The target is the putative 60S ribosomal protein L27 from Trypanosomatidae.

Target sequence: MKFLKPGKVVIMTSGRYAGKKAVIVQNTDTRNKERPYGHSLLAGIKKYPRKVVRGMSKRSITRRSQVGVFLRVVNHKHFLPTRYNMDLSRELRGRINVSDASKKAKSKQLVKRLFQARYNAGNNRWFFQRLRF

Starting minibinder: SEEERRERRRERYEERLRNLREFYEVLLEMYAEMESEENRAAIRRMLRRALRAMERVKEKLAAQ

Predicted structure:
Amino acid sequence: MKFLKPGKVVIMTSGRYAGKKAVIVQNTDTRNKERPYGHSLLAGIKKYPRKVVRGMSKRSITRRSQVGVFLRVVNHKHFLPTRYNMDLSRELRGRINVSDASKKAKSKQLVKRLFQARYNAGNNRWFFQRLRF
Amino acid sequence: SEEERRERRRERYEERLRNLREFYEVLLEMYAEMESEENRAAIRRMLRRALRAMERVKEKLAAQ
């Protein structure tokens, strides 16, 4: 069964972020004459955190642990759902808005904070693993 | 020391291979759930790339 619901982890199959993981923030299945298929607002990883080892300074650990994010509306045909989920609904609570550049930038900052917090806590480890292939 | 550097490099390659194997298994599960040929073809391309990446890592491990 296909589940394109908020919280579903997906893999991008095309575009600048092909191969990168993302999570569905909002999903729209509405078909119309201008958009024959659905689309989703994705919050994804633009730059994966780098590995840290014992003995690194706090400054190095902080710098290497940074997660770069993207926030984009994407056609359903450009990503594939996985079995994984990452539920951000409580943290987001309608705070995501991409209607203009200013609101999108604020939403992206929120996504950055949430991804960073999840990574720093050791949660959702598969999501934050870089897939180099 | 040189021995320590070699061991760290070996550990990195082994970890990468484990991660690639896990990803390959995820792709197989996704493939089994897809009904459209377009989606299946996309996953097949990703599977082939993952296999090639694993082979490259295995070659580097063997050259240690």

All structures and binding changes here are computed predictions, not laboratory measurements.

## Variant 1: Phe23Tyr/Ile43Thr

The Phe23Tyr/Ile43Thr variant is predicted to bind far less strongly than the starting design. Originally, binder Phe23 in helix 1 sits against target Ile11, Leu131 and Phe133, while Ile43 in helix 2 meets target Leu80. The variant cannot be placed reliably on the target. Both edits bring a hydroxyl into a nonpolar contact, a plausible cost, though their effects cannot be separated. The starting design remains the incumbent.

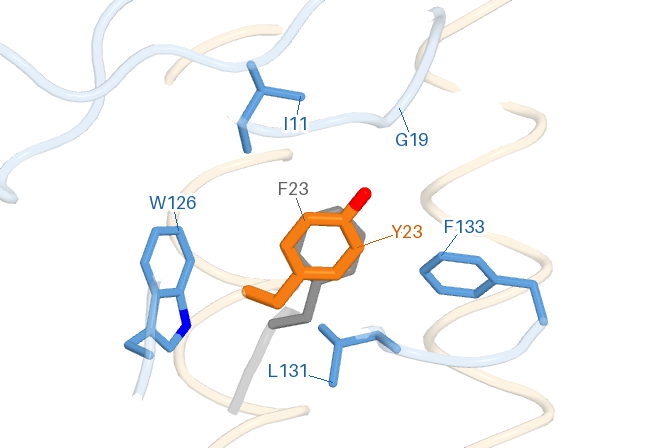
Phe23Tyr, with the old side chain gray, the new one orange, and target residues including Ile11, Leu131 and Phe133 blue. These views use one predicted model apiece and draw its polar contacts as dashes; the description keeps to bonds found in a majority of the models.

## Variant 2: Met30Ile

Met30Ile is expected to make the binder neither tighter nor looser than the incumbent. Met30, in helix 1, reaches target Ile11, Leu80 and Thr82; the shorter isoleucine keeps only Thr82. Binder Glu29 also stops packing against target Arg83. These losses appear to cost little, and the edit is not kept.

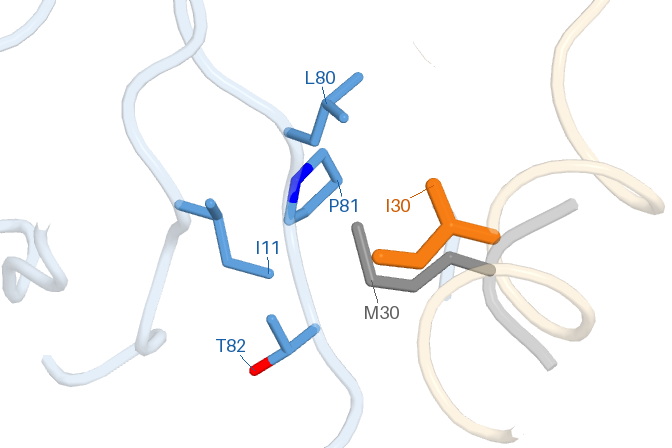
Met30Ile beside target Ile11, Leu80, Pro81 and Thr82.

## Variant 3: Arg16Gln/Asn39Lys

The predicted effect of Arg16Gln/Asn39Lys is stronger binding. In helix 1, Arg16 lies against target Arg132 and hydrogen-bonds to its backbone, but holds like charges close together. Gln16 makes no lasting contact. In helix 2, Lys39 retains asparagine's contact with target Leu80, adds packing against Lys77, and hydrogen-bonds to the backbone of His76 and Phe79.

Relief of repulsion, the new hydrogen bonds, or both could explain the gain. This variant becomes the incumbent.

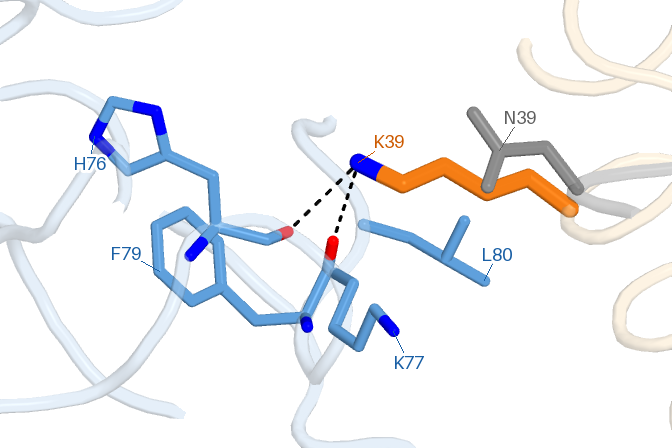
Asn39Lys with target His76, Lys77, Phe79 and Leu80.

## Variant 4: Glu22Met/Glu29Phe

With Glu22Met/Glu29Phe, predicted binding is greatly diminished. In the incumbent's first helix, Glu22 hydrogen-bonds to target Tyr84 and rests against Trp126, while binder Glu29 forms a salt bridge with target Arg83. No dependable binding arrangement emerges for the variant. The nonpolar replacements cannot reproduce those polar interactions, which may explain the loss. Neither is kept.

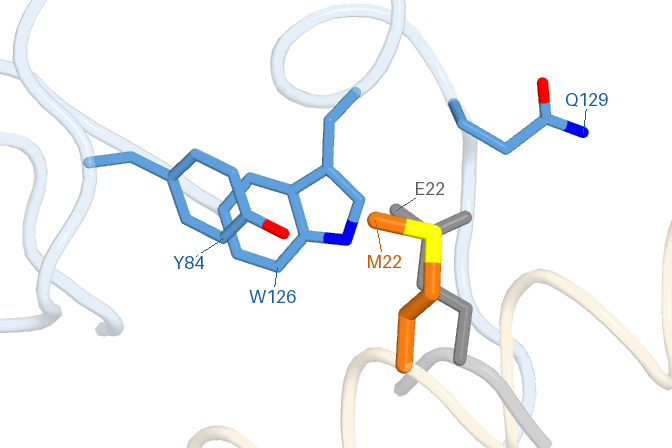
Glu22Met near target Tyr84, Trp126 and Gln129.

## Variant 5: Val26Pro

When Val26Pro enters the binder, predicted affinity falls sharply. Val26 lies against target Tyr84 and Trp126, and with proline the binder's placement becomes uncertain. Proline lacks the backbone hydrogen needed for helical hydrogen bonding, so it may distort helix 1 where it meets these rings. The incumbent stands.

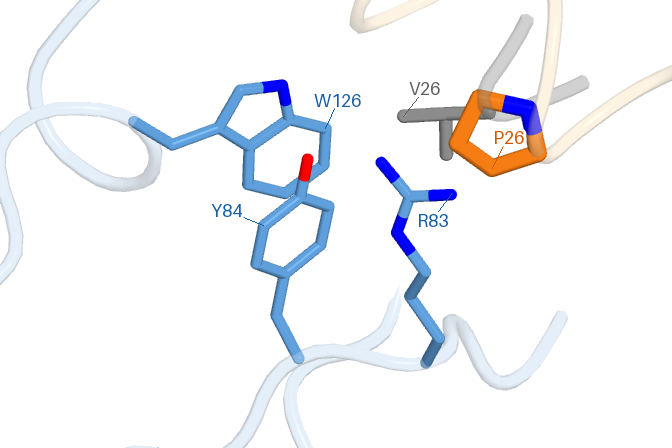
Val26Pro beside target Arg83, Tyr84 and Trp126.

## Variant 6: Lys39Phe

The computed verdict on Lys39Phe is that binding is much worsened. The ring touches target Met1, His76, Lys77 and Leu80, but lysine's hydrogen bonds to the target backbone disappear. Target Ile11 also trades contact with binder Met30 for Met46. Packing seems a poor substitute here for an amine that can donate to backbone carbonyls. Lys39 stays.

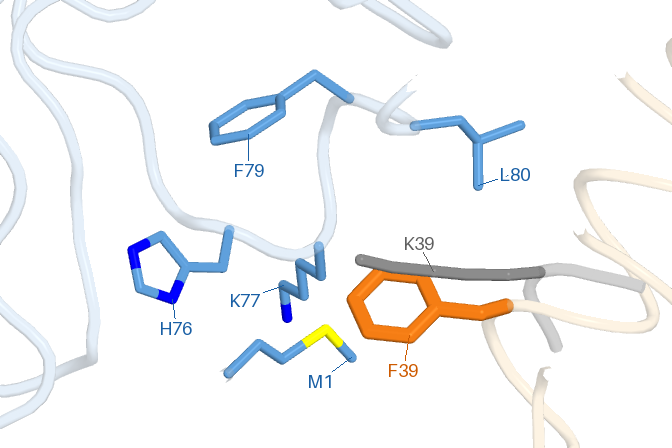
Lys39Phe among target Met1, His76, Lys77, Phe79 and Leu80.

## Variant 7: Glu22Tyr

The Glu22Tyr variant is predicted to bind much less strongly. It replaces the glutamate that meets target Tyr84 and Trp126, and yields no trustworthy complex. This single edit shows that position 22 is sensitive on its own. Tyrosine may be too bulky, or its neutral hydroxyl may stand in poorly for a carboxylate. The edit is dropped.

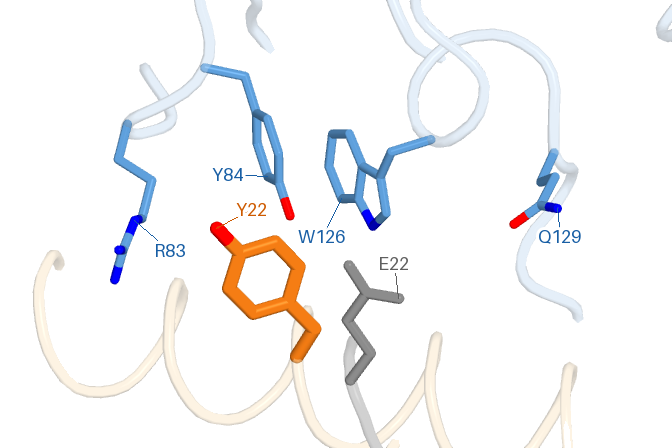
Glu22Tyr with target Arg83, Tyr84, Trp126 and Gln129.

## Variant 8: Asn19Ser/Leu20Tyr

Asn19Ser/Leu20Tyr is expected to make a far looser binder than the incumbent. The original helix 1 residues only graze the target's C-terminal stretch. Ser19 now hydrogen-bonds to target Gln129, while Tyr20 meets target Leu131 and bonds to the backbone of Arg132. Binder Val26 and Glu33 gain contacts with target Thr82 and Lys2, respectively.

However, binder Glu15 loses its salt bridge to target Lys51, and binder Ala53 leaves target Phe133. Those losses may outweigh the gains, though the contacts do not clearly explain so large a drop. The incumbent is unchanged.

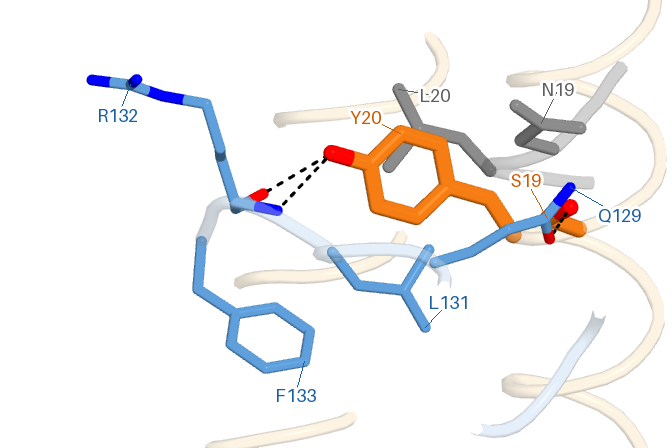
Asn19Ser/Leu20Tyr beside target Gln129, Leu131, Arg132 and Phe133.

## Variant 9: Glu22Phe/Met30Tyr

The predicted effect of Glu22Phe/Met30Tyr is much weaker binding. The variant has no well-defined position on the target. Phe22 cannot supply the hydrogen bond to target Tyr84, and Tyr30 may crowd the space by target Ile11, Leu80 and Thr82. Given Glu22Tyr, the first edit could be enough to cause the loss. Both are discarded.

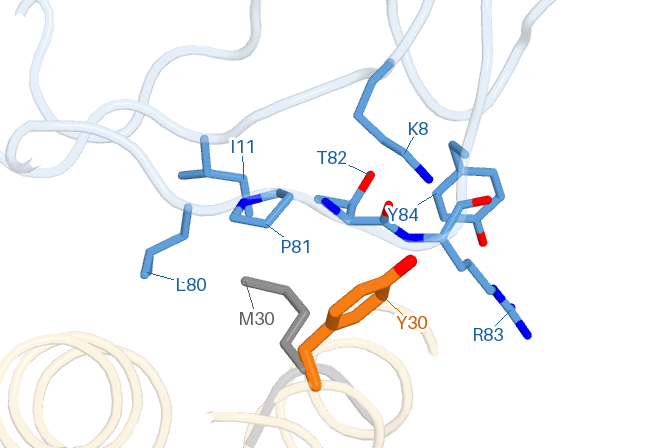
Met30Tyr laid onto the earlier design's pose, near target Ile11, Leu80 and Thr82.

## Variant 10: Val26Gln/Lys39Ser

In the presence of Val26Gln/Lys39Ser, modelled binding appears severely diminished. The complex is too uncertain to assign new contacts. Glutamine puts a longer, polar group where valine meets target Tyr84 and Trp126, and serine is probably too short to reach the backbone of target His76 and Phe79. Either could be responsible, and neither carries forward.

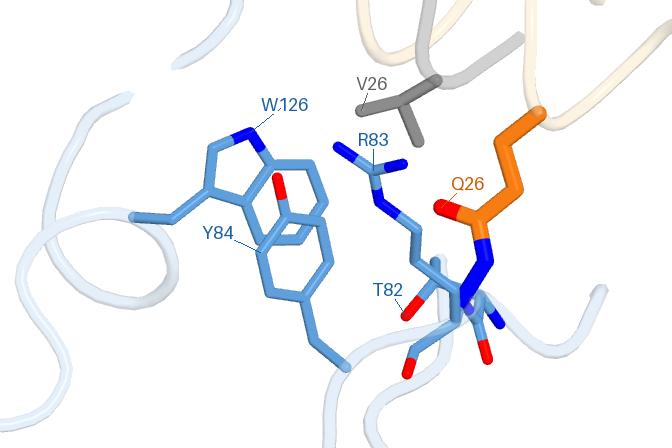
Val26Gln near target Thr82, Arg83, Tyr84 and Trp126.

## Variant 11: Asn19Asp/Glu22Ile

Putting Asn19Asp/Glu22Ile into the binder lowers predicted affinity steeply. No reliable docking results. Asn19 only brushes target Gln129 and Leu131, whereas Glu22 engages target Tyr84 and Trp126. Losing the glutamate fits the earlier results at that position, although the new charge at 19 may also matter. The incumbent holds.

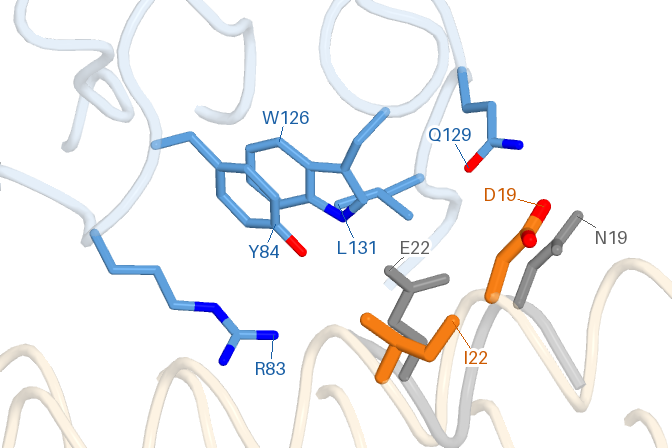
Asn19Asp/Glu22Ile with target Tyr84, Trp126, Gln129 and Leu131.

## Variant 12: Met30Ile

The computed verdict on Met30Ile, now alongside Gln16 and Lys39, is that binding is greatly improved. Ile30 gives up target Ile11 but keeps both Leu80 and Thr82, and binder Ala42 gains contact with target Thr13. Binder Val26 leaves target Tyr84, and Glu29 loses its packing against target Arg83 while retaining the salt bridge.

The same edit is neutral in variant 2, where Ile30 misses Leu80. Lys39 may hold that part of the target where the branched side chain can use it, so an edit's value can depend on its background. This variant becomes the incumbent.

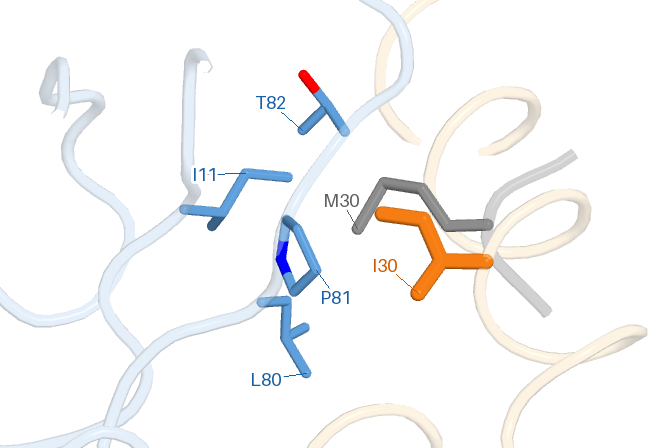
Met30Ile with target Ile11, Leu80, Pro81 and Thr82.

## Variant 13: Arg21Gln

The Arg21Gln variant is predicted to bind about as strongly as the incumbent. Neither side chain at this helix 1 position makes a persistent target contact, which fits the result. Arg21 stays.

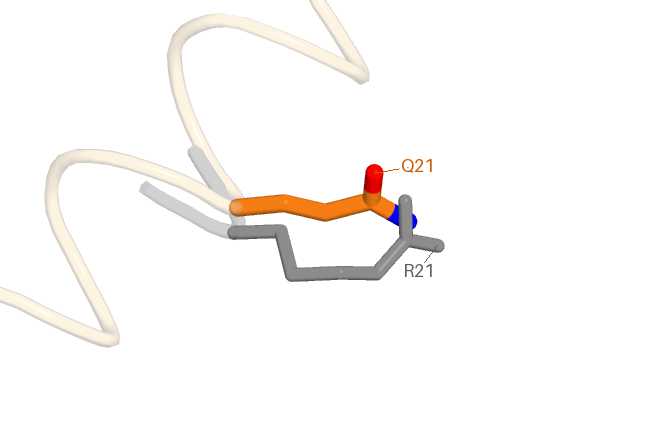
Arg21Gln, with no target residue close enough to be drawn.

## Variant 14: Glu29Asp/Met34Val

Glu29Asp/Met34Val is expected to leave the binder neither tighter nor looser. Aspartate preserves the salt bridge to target Arg83, suggesting that a shorter acid suffices. In the binder's loop, Met34 only skims target Leu80, so valine's lack of contact sacrifices little. The pair is not adopted.

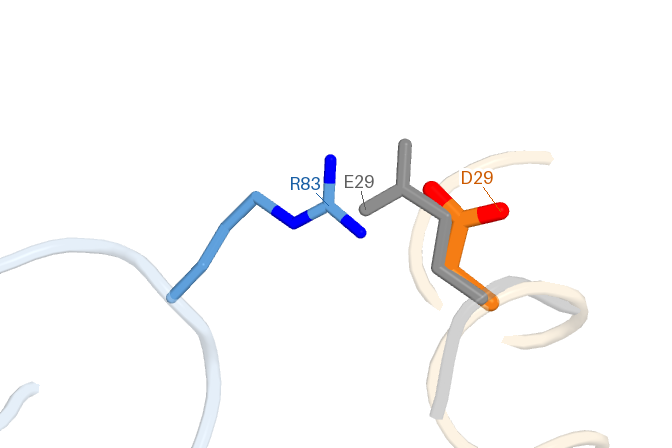
Glu29Asp beside target Arg83.

## Variant 15: Arg12Asp/Met46Leu

The predicted effect of Arg12Asp/Met46Leu is that binding gets stronger. Position 12, in helix 1, has no stable target contact before or after. In helix 2, Met46 rests against target Ile11, whereas Leu46 lightly brushes target Ile11, Met12, Thr13, Gly19, Leu80 and Phe133.

The contacts do not readily explain the gain. Leucine may fit the surface better, or the charge reversal may suit this basic target at longer range. Both edits join the incumbent.

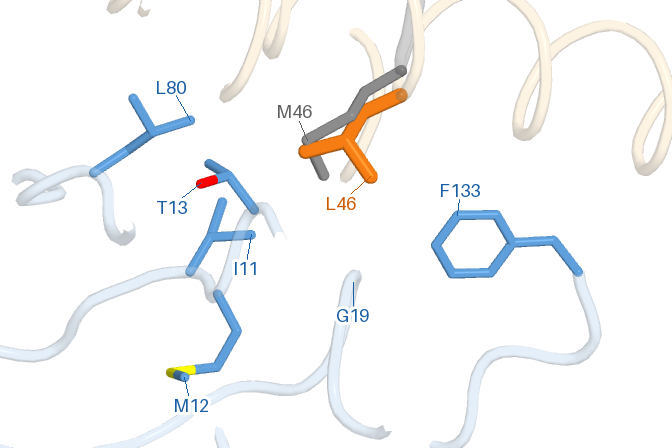
Met46Leu among target Ile11, Met12, Thr13, Gly19, Leu80 and Phe133.

## Variant 16: Val26Tyr/Ala50Asp

With Val26Tyr/Ala50Asp, predicted binding is strongly diminished. In the incumbent, Val26 meets target Trp126, and Ala50 in helix 2 just reaches target Phe133. The variant's placement is unresolved. Tyrosine may overfill valine's space, while aspartate brings charge beside a hydrophobic ring. Neither edit is kept.

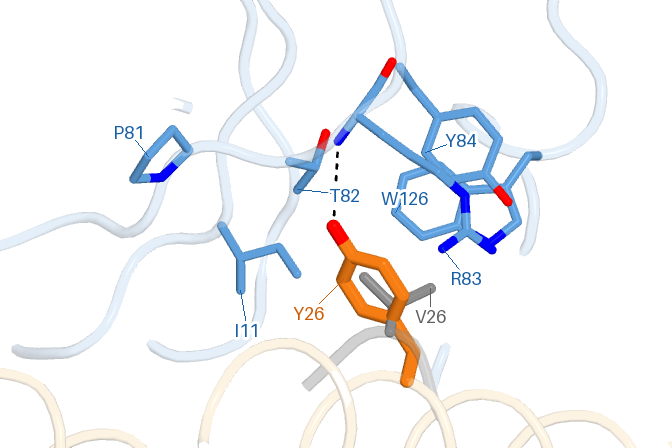
Val26Tyr near target Thr82, Arg83, Tyr84 and Trp126.

## Best design and what the target favors

The best design is variant 15, carrying Arg12Asp/Arg16Gln/Met30Ile/Asn39Lys/Met46Leu. Its interface is confidently modelled, and it is predicted to bind far better than the start.

Final sequence: SEEERRERRREDYEEQLRNLREFYEVLLEIYAEMESEEKRAAIRRLLRRALRAMERVKEKLAAQ

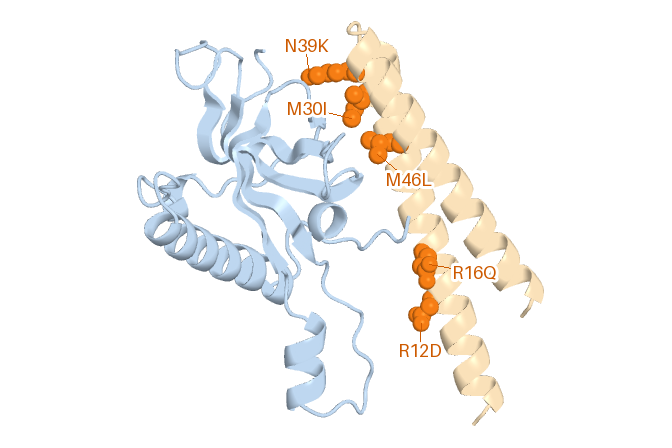
The final complex, with the target pale blue, the binder pale orange and side chains that differ from the start as orange spheres.

The predictions favor a hydrophobic face spanning both binder helices: Phe23 against target Ile11, Leu131 and Phe133; compact Val26 against target Trp126; and branched Ile30 and Ile43 against target Leu80. Binder Leu20, Arg49 and Ala53 surround target Phe133, with Arg49 bonding to its backbone.

Around that face, they favor a long hydrogen-bond donor, lysine, at binder position 39 and glutamate at 22, where every variant with a replacement fares much worse. Acids at binder positions 15 and 29 pair with target Lys51 and Arg83, and aspartate appears to serve at 29. Ile30 helps once Gln16 and Lys39 are present, while Asp12 and Leu46 are supported only as a pair.

The predictions argue against proline at 26 and aromatic replacements at 22 or 39. With less certainty, because the edits come in pairs, they also disfavor polar or oversized groups in the hydrophobic face and a positive charge beside target Arg132.